Student: The target is a CRISPR-associated protein from Bacteroidota.

Target sequence: MLLNLSNHPSSSWPAKQVSLANELYGEIQDMPFPQIDPMMDEAGIQALASDYLQKILAINPKAVHLMGELTFSFELVQMLKNHGITVISSTTHRTTQEHPDGTKISKFEFVRFRHYWP

Starting minibinder: SQEEEDERAVSDLFETLELLNAGDEFAAGELMDKAEKMTERQIEIFVRRFRDRVENQPEYGYPPAIVRFILEFAQYLLDKLRNQ

Computed backbone of the complex, before any changes:
């Protein structure tokens, strides 16, 4: 089972991303990414990451797909790796189009899953 | 030339870093993907310039978490390349 901890619920993933996740990890469960108070200090971030670590350990997923606010994500990645839990992200190909009125539109194509680091 | 390839790779990685610093949620994965394709020398150039920005150009505004992420990931890659 893949635990998706991000702001992108699996219902919004393109079919090939869902298919690859199912192939590698089985079923997908979504866990909403927490709102990170911009006033939160480093101790607060560590405490919040520890809270999520306990939730994740209780679920015991095959892997955690983690994308979001970097300070929380980076703390949690370290904690998950220390407990032997696989942590991955998604890579995308970004295409940015600039329209004649000056607006910019970025489109993202899913490429693969990537381990944060071994 | 080797210098032109190095400058292109390093500049491209800095462009992705600026997306990360702006809060782009896809930029961390892109940054890791690009950096894994770089040579040891290119990563060393990037790290040297990144440290200079952190120490001497505070207008870039890199929060501590981004600094820690970049330096830890770069060190991981350098260790991997040196231990091949």
């Amino acid at each position: 089972m893949l635990l998706n901890l991000s702001n992108h619920p699996s219902s919004s993933w393109p079919a090939k991303q869902v298919s690859l996740a199912n192939e590698l990890y089985g079923e997908i469960q979504d866990m909403p990414f927490p709102q990170i108070d911009p006033m939160m200090d480093e101790a607060g971030i560590q405490a919040l990451a520890s809270d999520y670590l306990q939730k994740i350990l209780a679920i015991n997923p095959k892997a955690v797909h983690l994308m979001g606010e970097l300070t929380f994500s980076f703390e949690l990645v370290q904690m998950l790796k220390n407990h032997g839990i696989t942590v991955i992200s998604s890579t995308t190909h970004r295409t940015t189009q600039e329209h004649p009125d000056g607006t910019k539109i970025s489109k993202f194509e899913f490429v693969r899953f990537r381990h944060y680091w071994p | 030339s080797q210098e032109e390839e190095d400058e292109r790779a390093v500049s491209d990685l800095f462009e992705t870093l600026e997306l990360l610093n702006a809060g782009d949620e896809f930029a961390a994965g892109e940054l890791m993907d690009k950096a894994e394709k770089m040579t040891e020398r290119q990563i060393e150039i990037f790290v040297r310039r990144f440290r200079d920005r952190v120490e001497n150009q505070p207008e870039y505004g890199y929060p501590p978490a981004i600094v820690r992420f970049i330096l830890e990931f770069a060190q991981y890659l350098l260790d991997k390349l040196r231990n091949q």

Tutor: Every structure and binding outcome here is a model's prediction, not a measurement.

Student: What does E36->P do to the binder?

Tutor: It is predicted to be deleterious. E36, in helix 2, forms a salt bridge with target R114, and the mutant has no reliable docking position. Proline removes the charge and may also distort the helix.

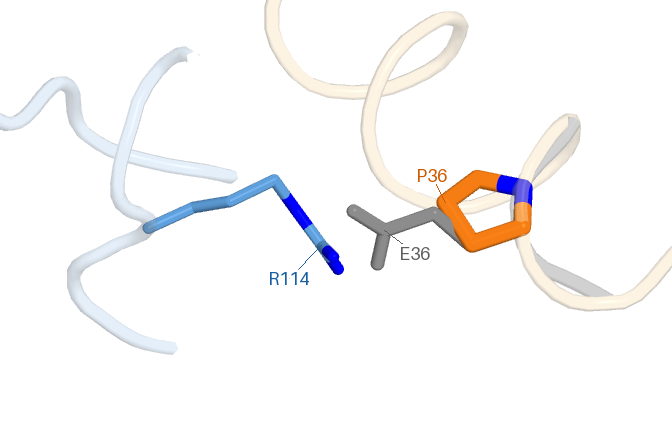
E36->P laid onto the earlier design's pose near target R114, with the old side chain gray, the new one orange and target residues blue. Throughout, dashed lines are the polar contacts of just the one model drawn; some don't hold up in repeat predictions, and the text doesn't count them.

Student: And D24->T, in the loop before helix 2?

Tutor: That mutant is a poorer predicted binder. D24 pairs with the positive charge of target R94, which neutral threonine cannot match. Losing that salt bridge may be why the model cannot settle on a complex.

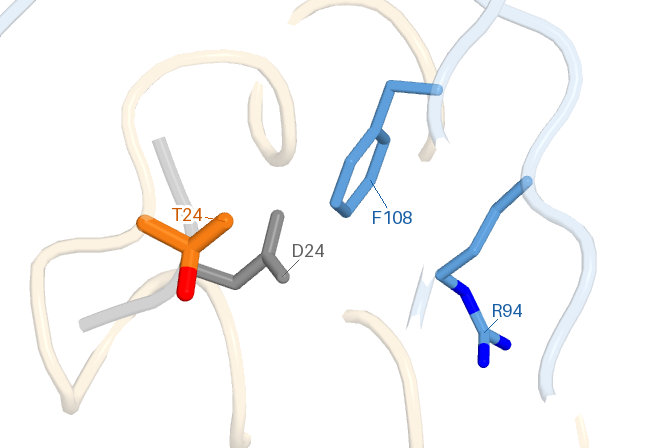
D24->T with target R94 and F108.

Student: What about D33->E together with E72->R?

Tutor: By the model, it is less likely to bind. Binder D33 lies against target R114 in a salt bridge, and E72, in helix 4, hydrogen-bonds to target Q78. One mutation lengthens an acid and the other reverses a charge. The mutant's placement is uncertain, and either could be responsible.

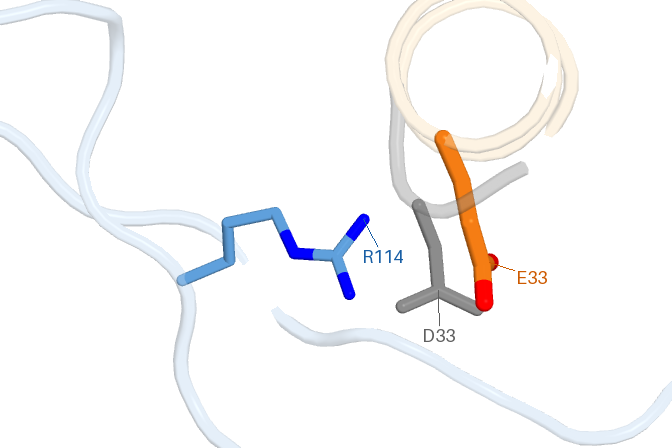
D33->E with target R114.

Student: How does L19->A with F26->M fare?

Tutor: The pair is predicted to be deleterious, leaving no dependable pose. L19, in helix 1, only grazes target R94, but F26, in helix 2, nestles against target M67, T92 and F108. Flexible methionine may fill that site less well than a ring, though the alanine could matter too.

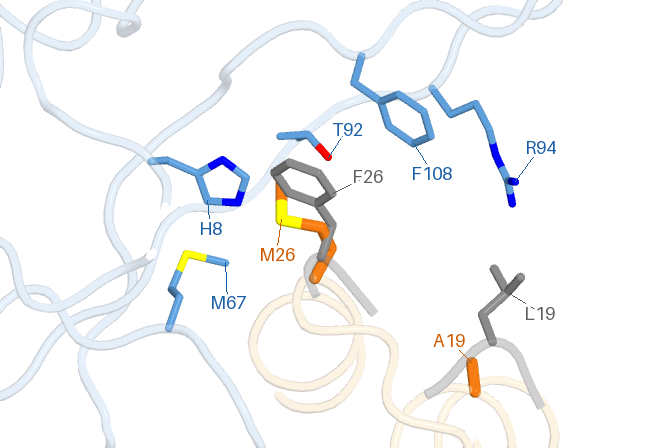
F26->M and L19->A with target H8, M67, T92, R94 and F108.

Student: Suppose we combine G29->E and E36->D?

Tutor: We get a poorer predicted binder, with no clear binding mode. G29, in helix 2, just brushes target T91 and R114, so glutamate may crowd that spot. Aspartate at 36 keeps the charge but has less reach toward R114.

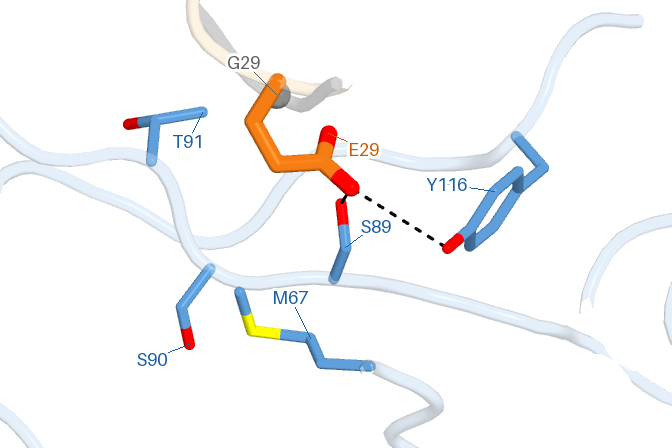
G29->E with target M67, S89, S90, T91 and Y116.

Student: What happens with L19->D and M32->Y?

Tutor: This mutant is less likely to bind, by the model, which cannot place it with confidence. M32, in helix 2, rests against target R114 and Y116, where a rigid tyrosine might fit badly. Aspartate at 19 could also unsettle the binder's first helix.

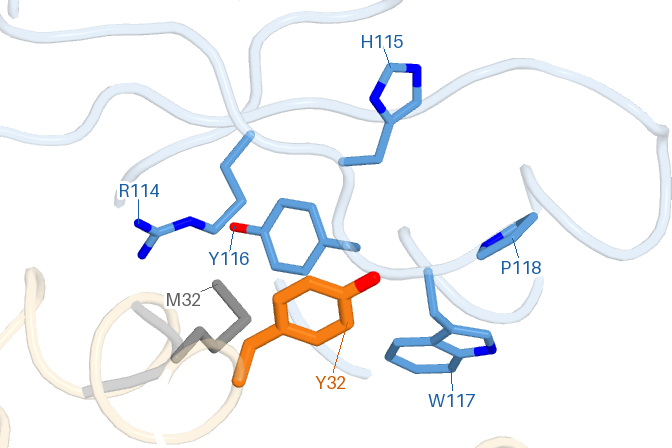
M32->Y with target R114, H115, Y116, W117 and P118.

Student: And F26->H with A28->P?

Tutor: That is a far better predicted binder, and it becomes the baseline. H26 keeps phenylalanine's contacts with target T92 and F108 and adds a hydrogen bond to T92. A28 has no steady partner, whereas P28 meets target L70. Binder D33 gains a salt bridge to target R112, while binder I66 loses L70.

Student: Which mutation deserves the credit?

Tutor: They arrive together, so we cannot tell. Histidine offers a ring that can hydrogen-bond, and proline offers a nonpolar surface near the start of a helix, where it is often tolerated.

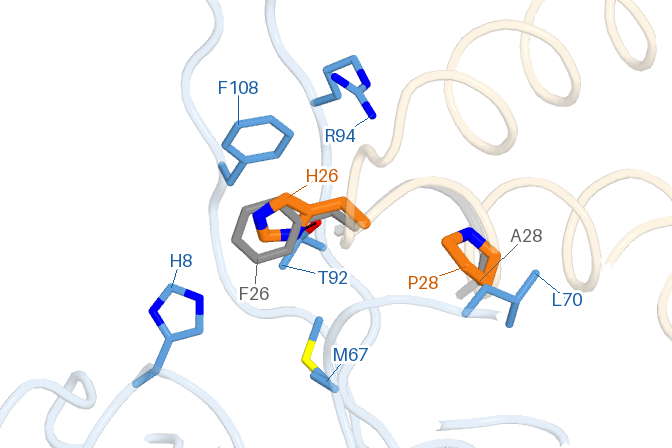
F26->H and A28->P with target H8, M67, L70, T92, R94 and F108.

Student: What does H26->K do to this baseline?

Tutor: It is predicted to be strongly deleterious, and no convincing pose remains. Lysine gives up the ring that touches target F108 and hydrogen-bonds to T92. It also brings a positive charge near target R94, which plausibly repels it.

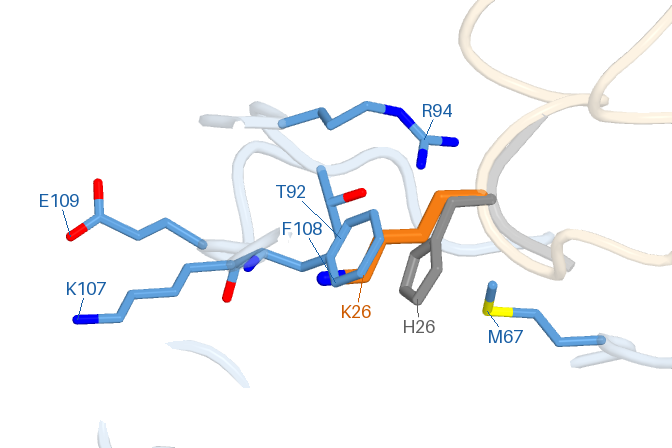
H26->K laid onto the earlier design's pose, with target M67, T92, R94, K107, F108 and E109.

Student: How about D24->Q plus R68->H?

Tutor: The model makes this mutant much less likely to bind and leaves its position unresolved. D24 pairs with target R94, and R68, in helix 4, with target E42 and E75. Glutamine is neutral and histidine is short and mostly uncharged, so both mutations probably sacrifice salt bridges.

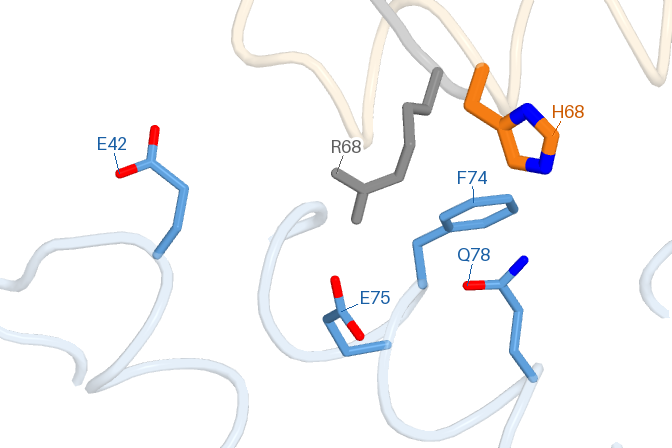
R68->H with target E42, F74, E75 and Q78.

Student: And G29->A alone?

Tutor: It is predicted to be beneficial and is carried forward. Where glycine hardly reaches target T91, alanine's methyl group sits against it. Binder L20 and P28 gain contact with target F74, and A65 with target E75, while binder E25, E30 and F69 lose packing against target H8, R94 and L70, respectively. The methyl probably fills a small gap and steadies the helix.

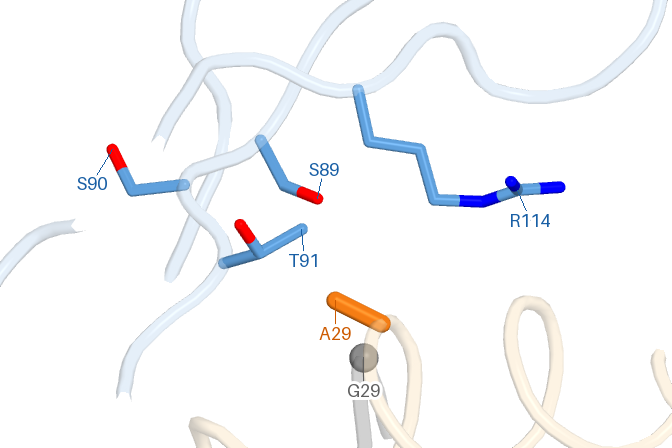
G29->A with target S89, S90, T91 and R114.

Student: What comes of D33->N with F73->I?

Tutor: A much poorer predicted binder, with no trustworthy docking. D33 bridges target R112 and R114, and asparagine has its shape without its charge. F73, in helix 4, lies against target W117, and isoleucine lacks its aromatic face. Either loss could account for this.

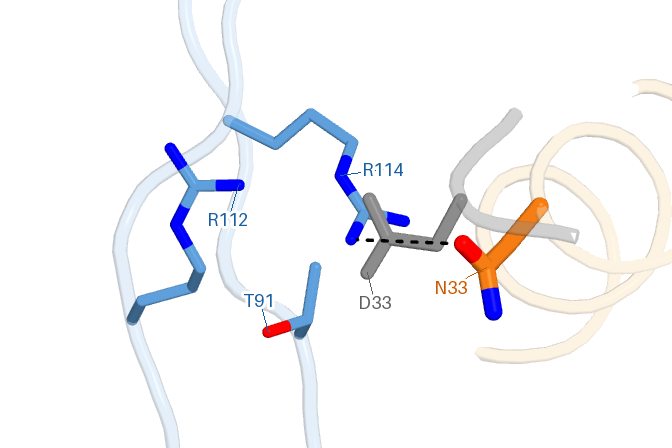
D33->N with target T91, R112 and R114.

Student: What about H26->E and A29->Q?

Tutor: Together they are predicted to be highly deleterious, and the complex becomes uncertain. In the baseline, H26 touches target M67, T92 and F108, and A29 touches target T91. Glutamate puts a charge on a largely nonpolar patch, and glutamine may be too large for alanine's space.

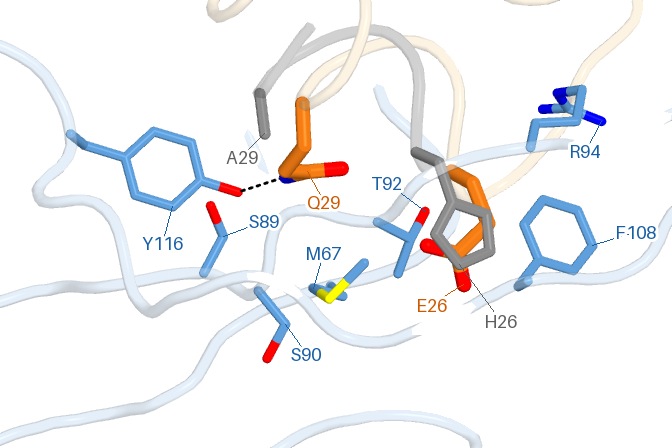
A29->Q and H26->E with target M67, S89, S90, T92, R94, F108 and Y116.

Student: How does F69->E turn out?

Tutor: It is far less likely to bind, by the model. F69, in helix 4, sits among target F74, Y116 and W117. Glutamate keeps F74 and W117 and forms a salt bridge with target K81, but loses Y116. Binder R68 gains a hydrogen bond to target Q78, while binder A65 loses target T71. The new polar contacts apparently cannot pay for replacing a ring with a charge in an aromatic cluster.

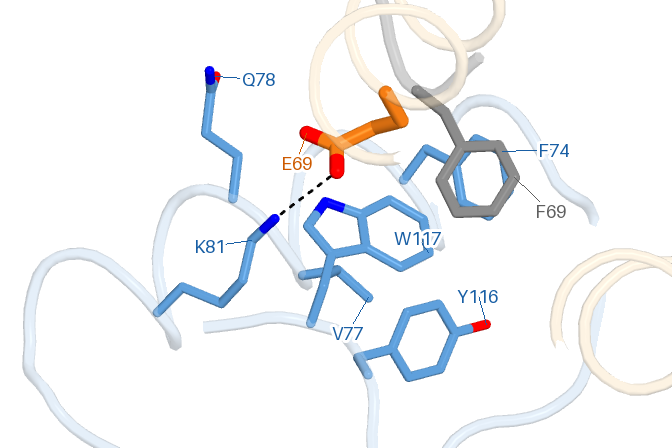
F69->E with target F74, V77, Q78, K81, Y116 and W117.

Student: And A29->D?

Tutor: This is a far poorer predicted binder. Aspartate retains alanine's contact with target T91 and adds a hydrogen bond to target S89 and a salt bridge to R114, so the contacts alone do not explain it. Stripping water from a charge in a tight space may cost more than those bonds return, and aspartate suits helices less well.

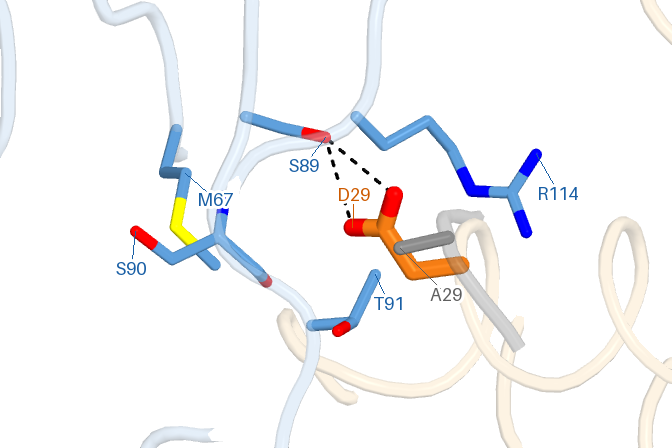
A29->D with target M67, S89, S90, T91 and R114.

Student: What does E25->P do in the loop?

Tutor: The prediction is that it is severely deleterious. E25 hydrogen-bonds to target H8 and leans on M67 and G68, whereas proline only skims M67. Binder E30 regains packing against target R94, but binder A65 loses target E75. Proline cannot make that side-chain hydrogen bond and may force the loop into an awkward shape.

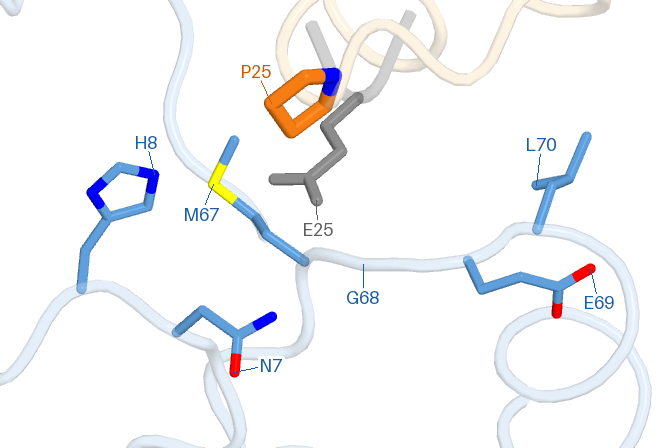
E25->P with target N7, H8, M67, G68, E69 and L70.

Student: Suppose we pair A27->K with E72->L?

Tutor: By the model, binding is much less likely, and no pose is well supported. A27, in helix 2, sits at the edge of target R94, so lysine would put like charges close together. Leucine cannot make E72's hydrogen bond to target Q78. Their separate effects are unknown.

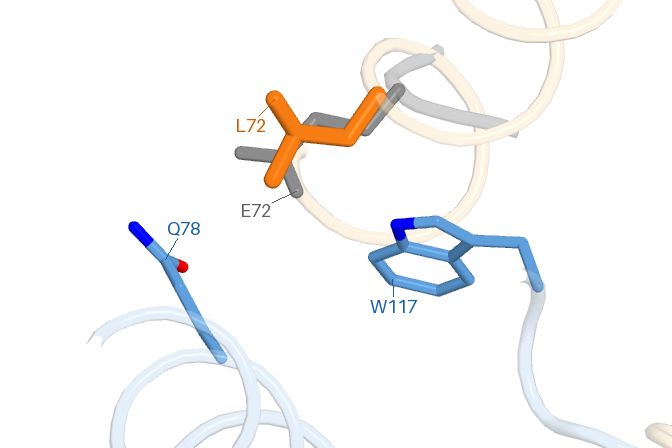
E72->L with target Q78 and W117.

Student: What about Y76->A?

Tutor: The mutant is a poorer predicted binder. Y76, in helix 4, covers target W117 and P118, while alanine reaches only P118. Binder F69 also loses W117, which suggests that the large ring helps hold the aromatic cluster together.

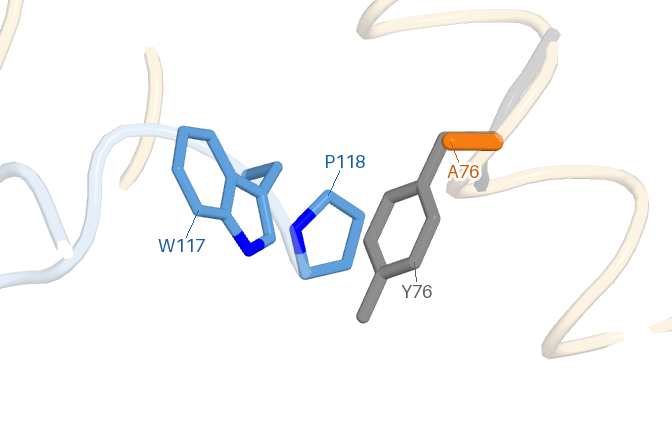
Y76->A with target W117 and P118.

Student: And E25->S with A27->Q?

Tutor: That combination is predicted to be strongly deleterious, with no settled binding mode. Serine may be too short to replace E25's contacts with target H8, M67 and G68. Glutamine adds bulk where A27 scarcely meets target R94, so either could be at fault.

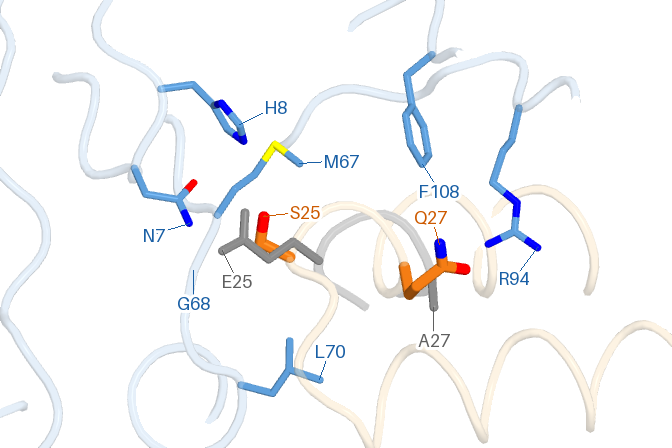
E25->S and A27->Q with target N7, H8, M67, G68, L70, R94 and F108.

Student: How do F14->L and L20->I fare?

Tutor: They give a better predicted binder, and both are kept. In helix 1, neither residue at 14 makes steady target contact, and I20 touches target L70 and F74 just as L20 does. The contacts do not explain the gain, though subtler packing might.

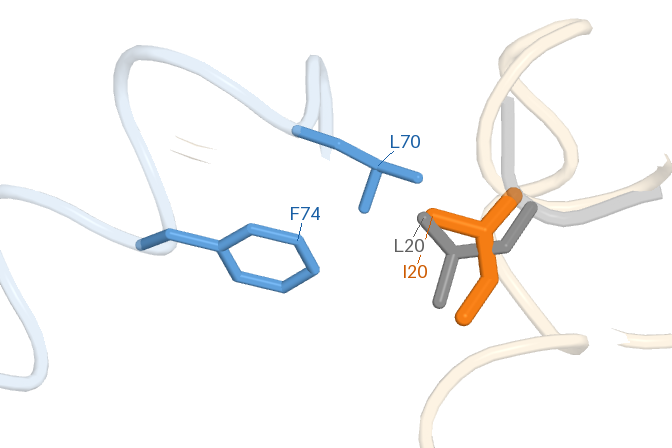
L20->I with target L70 and F74.

Student: Which design is best overall?

Tutor: This latest baseline, which carries F14->L, L20->I, F26->H, A28->P and G29->A. It is a far better predicted binder than the start, and its interface is modelled with confidence.

Final sequence: SQEEEDERAVSDLLETLELINAGDEHAPAELMDKAEKMTERQIEIFVRRFRDRVENQPEYGYPPAIVRFILEFAQYLLDKLRNQ

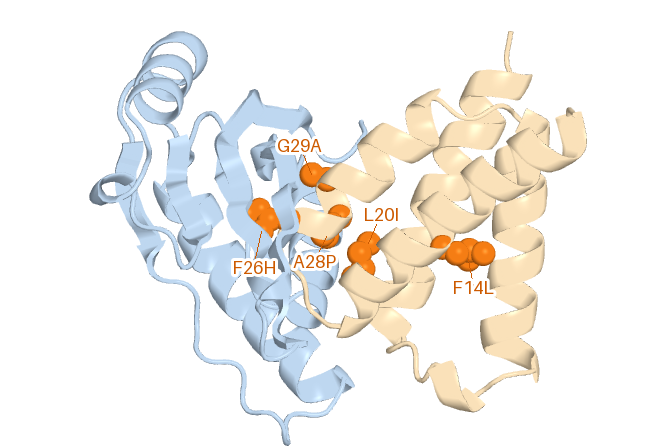
The whole final complex, with the target pale blue, the binder pale orange and side chains that differ from the start as orange spheres.

Student: So what does this target want from a binder?

Tutor: The predictions favor acids facing its arginines: binder D24 and E30 at target R94, D33 at R112 and R114, and E36 at R114. Binder R68 supplies the opposite charge for target E42 and E75, and E72 hydrogen-bonds to target Q78.

They also favor nonpolar cover, with binder I20 and P28 over target L70 and F74, and M32, F69, F73 and Y76 around target W117. Binder position 26 does best with histidine's polar ring beside target T92 and F108, position 29 with a small alanine against target T91, and loop position 25 with glutamate. Several of these preferences rest only on contacts or paired mutations.

The predictions argue against proline at 25 or 36, removing the acid at 24, shrinking Y76, and placing a charge at 26, 29 or 69, even where it makes a new salt bridge.